# Edits to a minibinder against a peptidase S24/S26A/S26B/S26C domain-containing protein

The target was a peptidase S24/S26A/S26B/S26C domain-containing protein from Actinomycetes.

Target sequence: MVGRVFRTRVTGHHRGWRAVTVRGPSMSTALSDDDVVLARFGRSARPGDVVLVRWPARPDQLSVKRAVRPEGALWWVEGDNPFGSTDSRTLGPAEVVAVVTRRLWPRPRRL

Starting binder sequence: QNDVEEWSGPSPDDEALDDELLRLAREARRALRERGGRQPFTVFLDGFDVVALFREDGRRRERRTRASSREEARAKAREAIAEWLAQ

Here is the predicted structure of the unmutated complex.
Amino acid sequence: MVGRVFRTRVTGHHRGWRAVTVRGPSMSTALSDDDVVLARFGRSARPGDVVLVRWPARPDQLSVKRAVRPEGALWWVEGDNPFGSTDSRTLGPAEVVAVVTRRLWPRPRRL
Amino acid sequence: QNDVEEWSGPSPDDEALDDELLRLAREARRALRERGGRQPFTVFLDGFDVVALFREDGRRRERRTRASSREEARAKAREAIAEWLAQ
């Protein structure tokens, strides 16, 4: 489990930006473990966006996935890594809480 | 599930701050390119905290400095970039 820097829960409709650390291999090769990314809260997702999601069954945990399609108020999301992603194929659609727009570290780049 | 995320803290909901994050990221990236792909480095603002990320002993390290104003935060961020470039 990744080390914590601060709070474990995001609730309500936040607006603004947060830096978050990617954990695990599920977004390889677009993102790697320990990448730091910029997430914009309060922004609607589009298909193909990298997103932070909350799972109905695990409301205190966030995951980074790729938005595939909306399903009502939720989104079907999948990890980019064909060999290692637990995502909507297993957990069903998820709530998008932020759109991940840039990697900040190790090398800044647009996503 | 493998994609557990760590939070650095809520940022202010401020478009000007978003613009500063983008400018600082571009400055750090440009500096990295001009120095021939030196060790990873970036600086960003988290509210009034200036956050520098760098690699030391194979690990990502963080230095966090609180500013009292946006102008001071901007100045501290550029100073951190300049200090990194001088290594």

All structures and outcomes described here were computed, and none was measured.

## Trial 1: W7F + S11I + F41M

W7F + S11I + F41M scored below the baseline, which was the starting design. In binder strand 1, W7 had rested against target F6, whereas F7 lay against target V20 and L62. Isoleucine at binder loop position 11 lost serine's hydrogen bond to the target W17 backbone, and binder Q1 lost its bond to target R58. Binder position 41 was peripheral before and after. The lost hydrogen bonds may explain the decline.

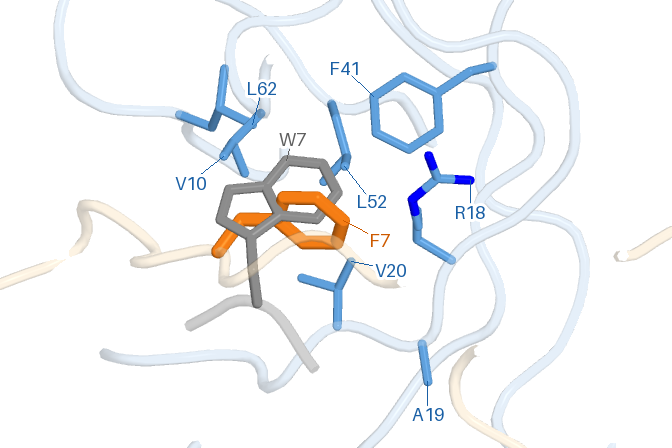
W7F near target V20 and L62, with the old side chain in gray, the new one in orange and target residues in blue. Each close-up shows one of several predicted models, with close polar atoms joined by dashes; only those that persist from model to model count as bonds in the text.

## Trial 2: T42K + F44Y + L53F

With T42K + F44Y + L53F, the design scored far below the baseline. All three positions lay in the binder's sheet. T42 had hydrogen-bonded to the target L104 backbone and touched target W105, F44 had met target A19 and L104, and L53 had met target V36 and W105. The variant could not be placed reliably, so its contacts were unknown. Added bulk or charge may have suited this hydrophobic surface poorly.

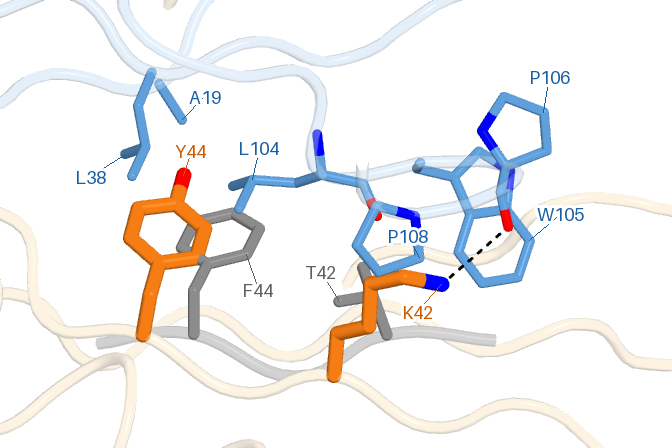
T42K + F44Y beside target A19, L104 and W105.

## Trial 3: R38L + R60E

R38L + R60E scored far below the baseline. Binder loop residue R38 had made no lasting contact. R60, in binder strand 4, had formed a salt bridge and a hydrogen bond with target D34 while lying against target V36 and W105. No dependable arrangement emerged for the variant. Glutamate would plausibly repel target D34, even though it removed a positive charge near target R23.

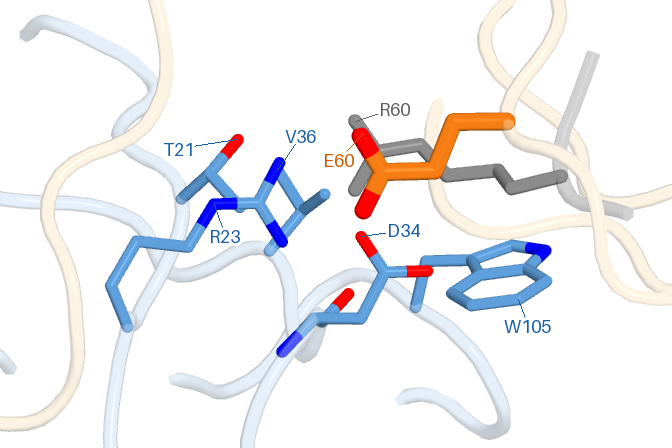
R60E laid onto the earlier design's pose, near target R23, D34 and W105.

## Trial 4: E6M + R60Y

The E6M + R60Y variant scored far below the baseline. Binder E6, in strand 1, had only grazed the target, and the position of the edited binder was uncertain. Tyrosine could not reproduce the salt bridge from binder R60 to target D34, a possible cause that could not be separated from E6M.

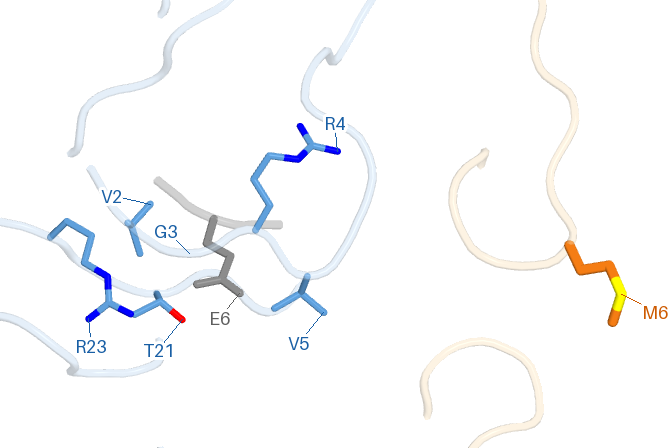
E6M laid onto the earlier design's pose, near target R4, T21 and R23.

## Trial 5: E15D + L22A + R60I

Together, E15D + L22A + R60I scored far below the baseline. In binder helix 1, E15 had paired with target R40 and L22 had leaned on target R102. Both side chains were shortened, while isoleucine removed the charge that had faced target D34. Any of these changes could have mattered, and no trustworthy complex was available to distinguish them.

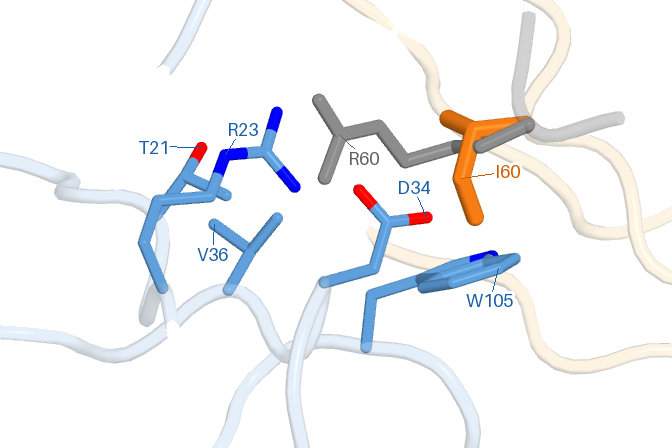
R60I laid onto the earlier design's pose, near target D34, V36 and W105.

## Trial 6: E6L + P10F

E6L + P10F scored far above the baseline and was carried forward. Both original residues had only skimmed the target. Binder L6 now lay against target R18, V20 and L62, and binder loop residue F10 nestled among target H14, R15, G16, R18 and F41.

The binder also moved. Its V4 reached target V64, its E5 met target R23, and its W7 backbone bonded to target R18, while its L53 and R60 left target V36. The hydrophobic side chains probably seated the first strand and loop more closely, although neither edit was tested alone.

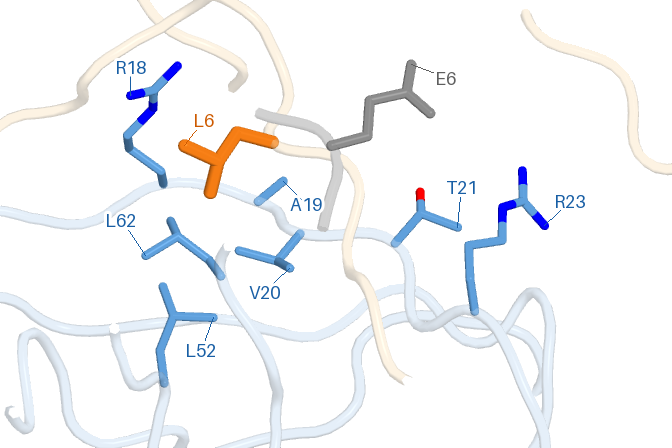
E6L beside target R18, V20 and L62.

## Trial 7: F10S + S11W + R60H

Against the new baseline, F10S + S11W + R60H scored far below. Serine removed the ring that had lain along target H14 to G16. Tryptophan added bulk where the binder S11 backbone had paired with target W17, and histidine offered target D34 a shorter, mostly neutral partner. Each was a plausible liability, but the variant's placement was too uncertain to tell.

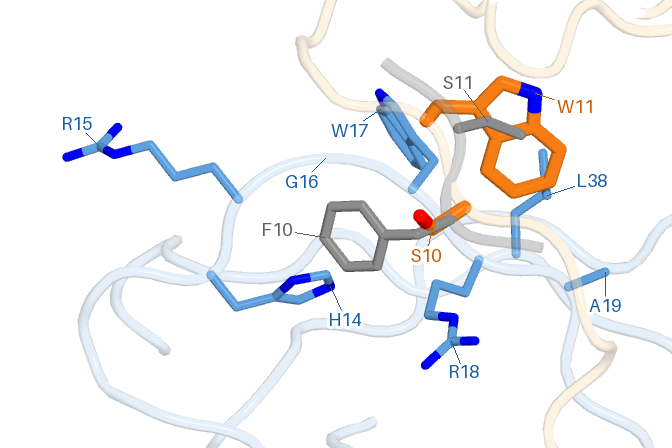
F10S + S11W beside target H14, R15, W17 and R18.

## Trial 8: D3T + D18A + F54D

D3T + D18A + F54D scored about level with the baseline and was not kept. Binder T3 preserved the backbone pairing with target R23, and binder position 54 still only brushed target W105. In helix 1, binder A18 lost aspartate's hydrogen bond to target W17 and salt bridge to target R40, but touched target W17 and R102. A new salt bridge from binder E15 to target R102 may have compensated.

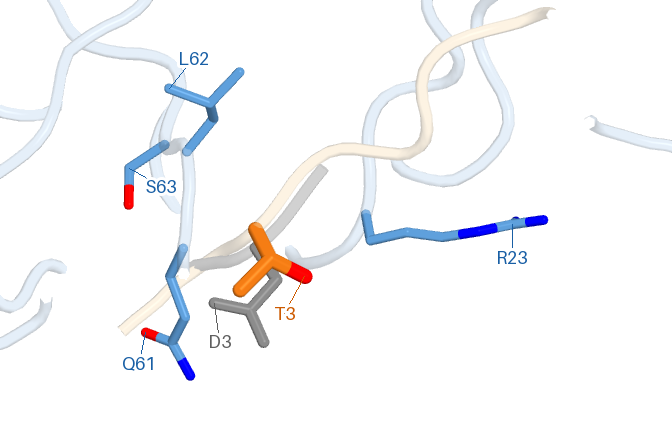
D3T beside target R23 and Q61.

## Trial 9: W7F + S11D + R60K

The design carrying W7F + S11D + R60K scored far below the baseline. Binder W7 had made backbone bonds to target R18 and A19 and a side-chain bond to target T21. F7, which lacked the indole NH, lay instead against target L38 and L104, and binder D11 lost contact with target W17. Binder K60 retained arginine's bonds to target D34, so the disturbed strand and loop seemed the likelier cause.

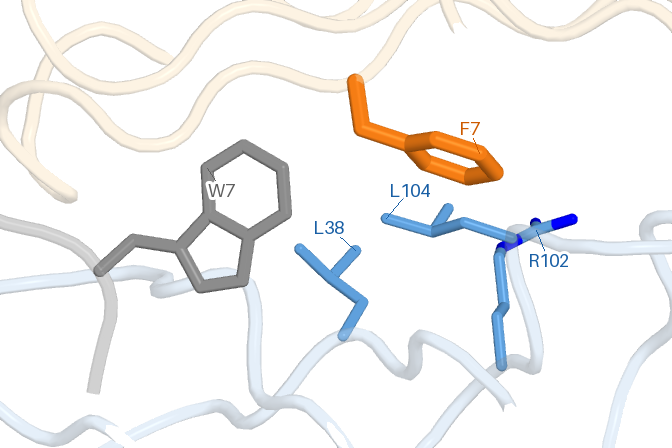
W7F near target L38, R102 and L104, with the old binder laid onto the new pose.

## Trial 10: S11G + E15A + F44L

S11G + E15A + F44L scored far below the baseline. Binder G11 lost the backbone pairing with target W17, and binder L44 kept target L104 but lost target A19. Binder E15 had been marginal, and A15 made no sustained contact. The binder settled differently, with its F10 leaving target R15 and G16. Glycine may have loosened the loop, though the smaller sheet residue could also have contributed.

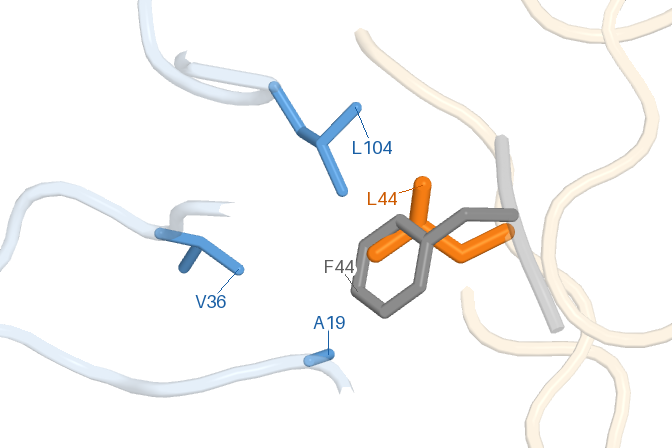
F44L beside target A19, V36 and L104.

## Trial 11: S11N + A31L

With S11N + A31L, the design scored on a par with the baseline, which was retained. Binder N11 kept the backbone pairing with target W17 and added a side-chain bond to the same backbone. Binder position 31, in helix 1, stayed clear of the target. Asparagine thus appeared tolerated, but its extra bond brought no evident benefit.

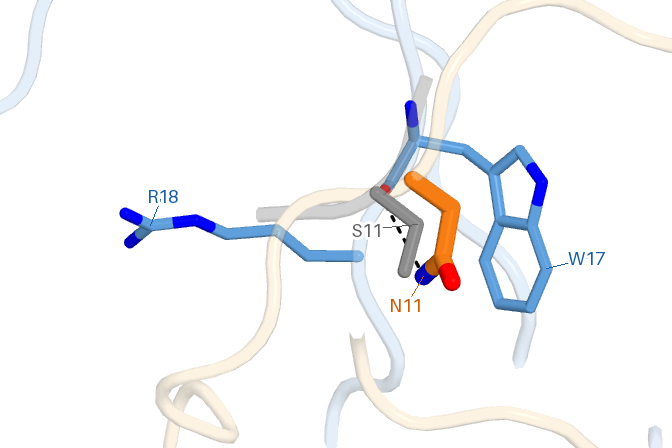
S11N beside target W17 and R18.

## Trial 12: V4M + L53W

The pair V4M + L53W scored far below the baseline. Binder V4 had fitted among target V20, L52, L62, S63 and V64 while pairing with the target L62 backbone, and binder L53 had adjoined target W105. Both replacements were larger and may have overfilled these sites, although no reliable complex was obtained to show this.

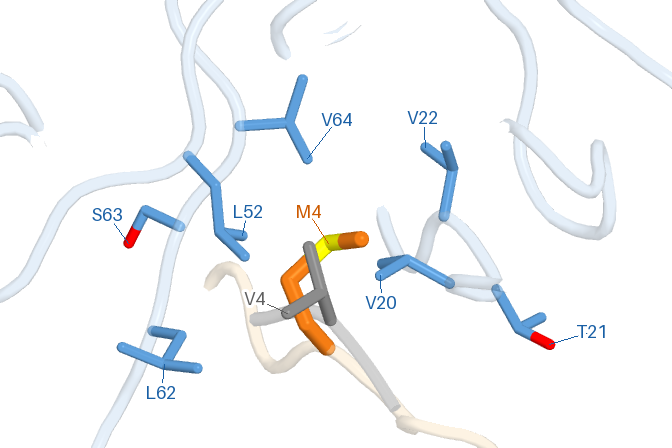
V4M among target V20, L52, L62 and V64.

## Trial 13: P12E + T42I

P12E + T42I scored far below the baseline. Binder E12 lost the backbone bond that proline had made to target W17. Binder I42 still touched target L104 but had no hydroxyl to bond to its backbone. The binder was displaced, and its S11 no longer paired with target W17. A less rigid loop, the missing hydroxyl or both may have been responsible.

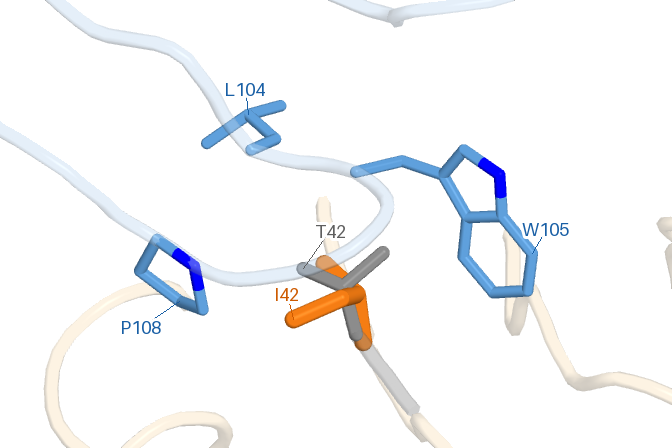
T42I beside target L104, W105 and P108.

## Trial 14: E15A + L17I + D18E

E15A + L17I + D18E scored above the baseline and replaced it. Binder D18 had bonded to target W17 and R40. The longer E18 gave up the tryptophan contact, formed salt bridges with both target R40 and R102, and lay against target L38. Binder A15 and I17 made no persistent contact with the target. Better reach into the basic patch was a likely explanation, though D18E was not isolated.

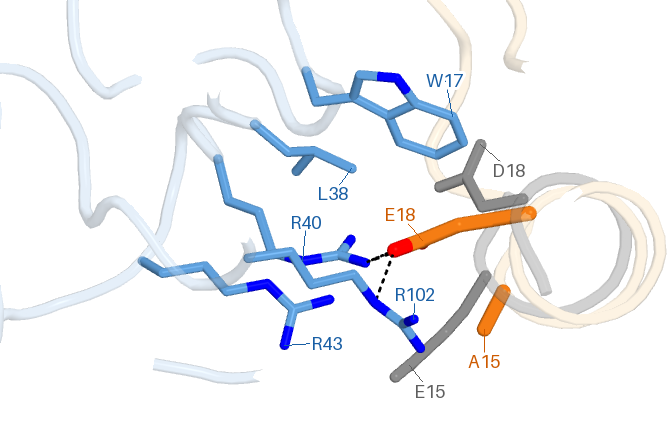
D18E + E15A near target W17, L38, R40 and R102.

## Trial 15: S11N + L22A + R29S

The combination S11N + L22A + R29S scored below the updated baseline. Binder N11 again added a bond to the target W17 backbone. In helix 1, binder L22 had covered target R102, L104 and P108, whereas A22 scarcely reached the arginine. Binder S29 removed a positive charge near target R107. Lost helix packing could have contributed, but its effect was not separated from the other edits.

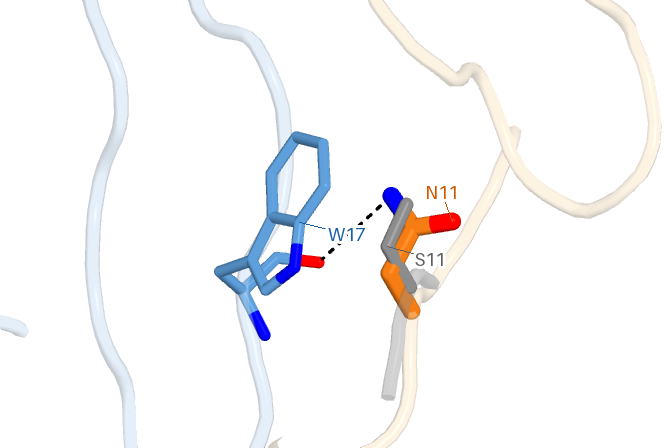
S11N beside target W17.

## Trial 16: L6E + W7F + E18M

L6E + W7F + E18M scored far below the baseline. Binder E6 lost leucine's contacts with target R18, V20 and L62, and binder F7 disengaged from the target. Binder M18 touched target L104 but could not form the salt bridges to target R40 and R102. The binder changed position, probably because its strand and helix anchors were disrupted together.

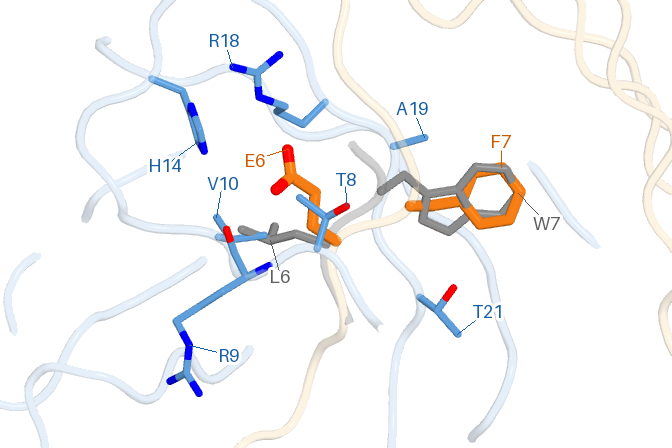
W7F + L6E near target R9, H14, R18 and T21.

## Trial 17: F44L + E71A

With F44L + E71A, the design scored below the baseline. Binder L44 touched target L104 as phenylalanine had, and position 71, in binder helix 2, remained outside the interface. Elsewhere, binder D13 and D19 lost salt bridges to target R43 and R102, respectively. The smaller sheet residue may have altered the fit indirectly, but contacts at the edited sites did not explain the result.

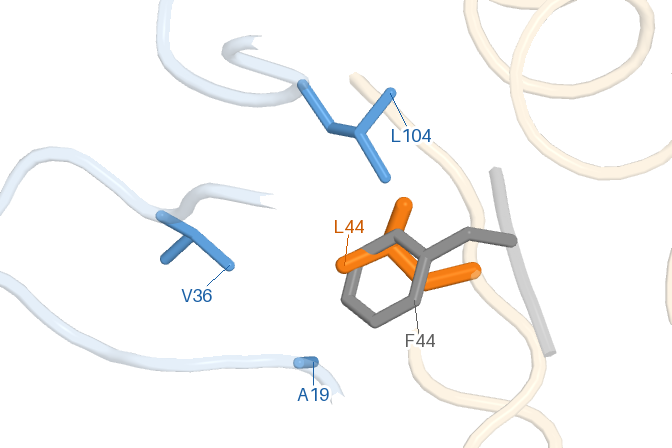
F44L near target A19, V36 and L104.

## Trial 18: S11N + R29S

S11N + R29S scored below the baseline. Binder N11 made its added bond to target W17, while binder S29 only grazed target R107 and P108. Binder F10, E18 and L22 lost contacts with target H14, L38 and P108, respectively. A decline like that in trial 15 therefore did not require L22A. Because S11N had been tolerated on an earlier baseline, R29S was the likelier cause, although the expected relief of charge repulsion would have suggested the opposite.

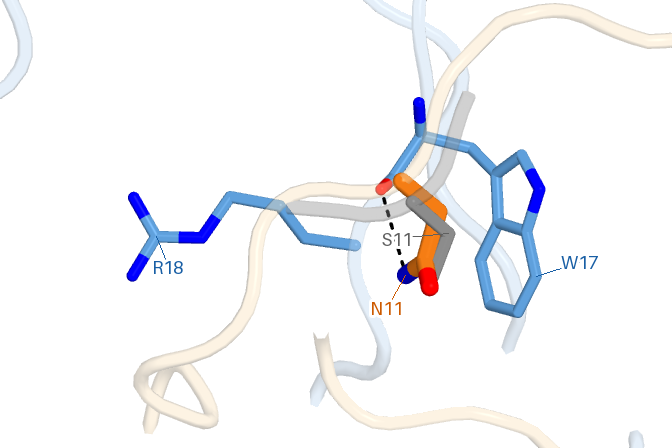
S11N near target W17 and R18.

## Final design: E6L + P10F + E15A + L17I + D18E

The best design came from trial 14 and included the edits of trial 6. It scored far above the starting design, and its interface was predicted with confidence.

Final binder sequence: QNDVELWSGFSPDDAAIEDELLRLAREARRALRERGGRQPFTVFLDGFDVVALFREDGRRRERRTRASSREEARAKAREAIAEWLAQ

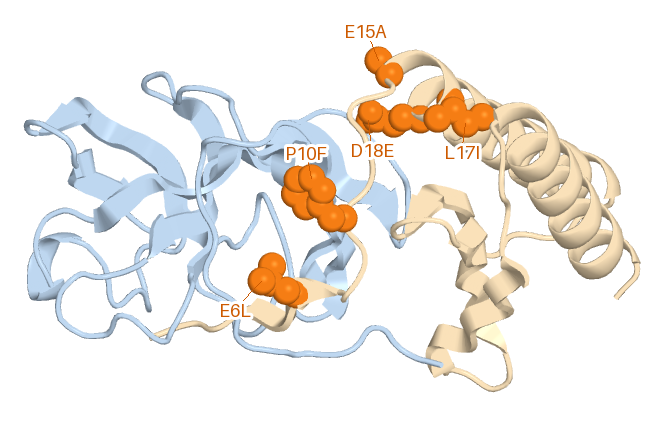
The final complex, with the target in pale blue, the binder in pale orange and side chains that differ from the start as orange spheres.

The predictions favored a binder whose first strand paired with the target backbone at A19, T21 and R23 and presented hydrophobic side chains. These were a compact V4 and an aliphatic L6 against target V20 and L62, and W7, whose indole could bond to target T21. In the following binder loop, they favored an aromatic F10 near target H14 to R18, with serine or asparagine at position 11 preserving the backbone bond to target W17.

The target's basic surface was best matched by acidic binder residues at 13, 18 and 19, with glutamate at 18 spanning target R40 and R102. Around target L104 and W105, the preferred design kept hydrophobic L22, F44 and L53 and the hydroxyl of T42, while binder R60 supplied a positive charge to target D34.

The predictions disfavored variants that replaced binder W7 with phenylalanine, enlarged V4 or L53, shrank F44 or R29, removed the T42 hydroxyl or the positive charge at 60, or detached the loop from target W17. These changes always came with other edits, so each individual preference remained an inference.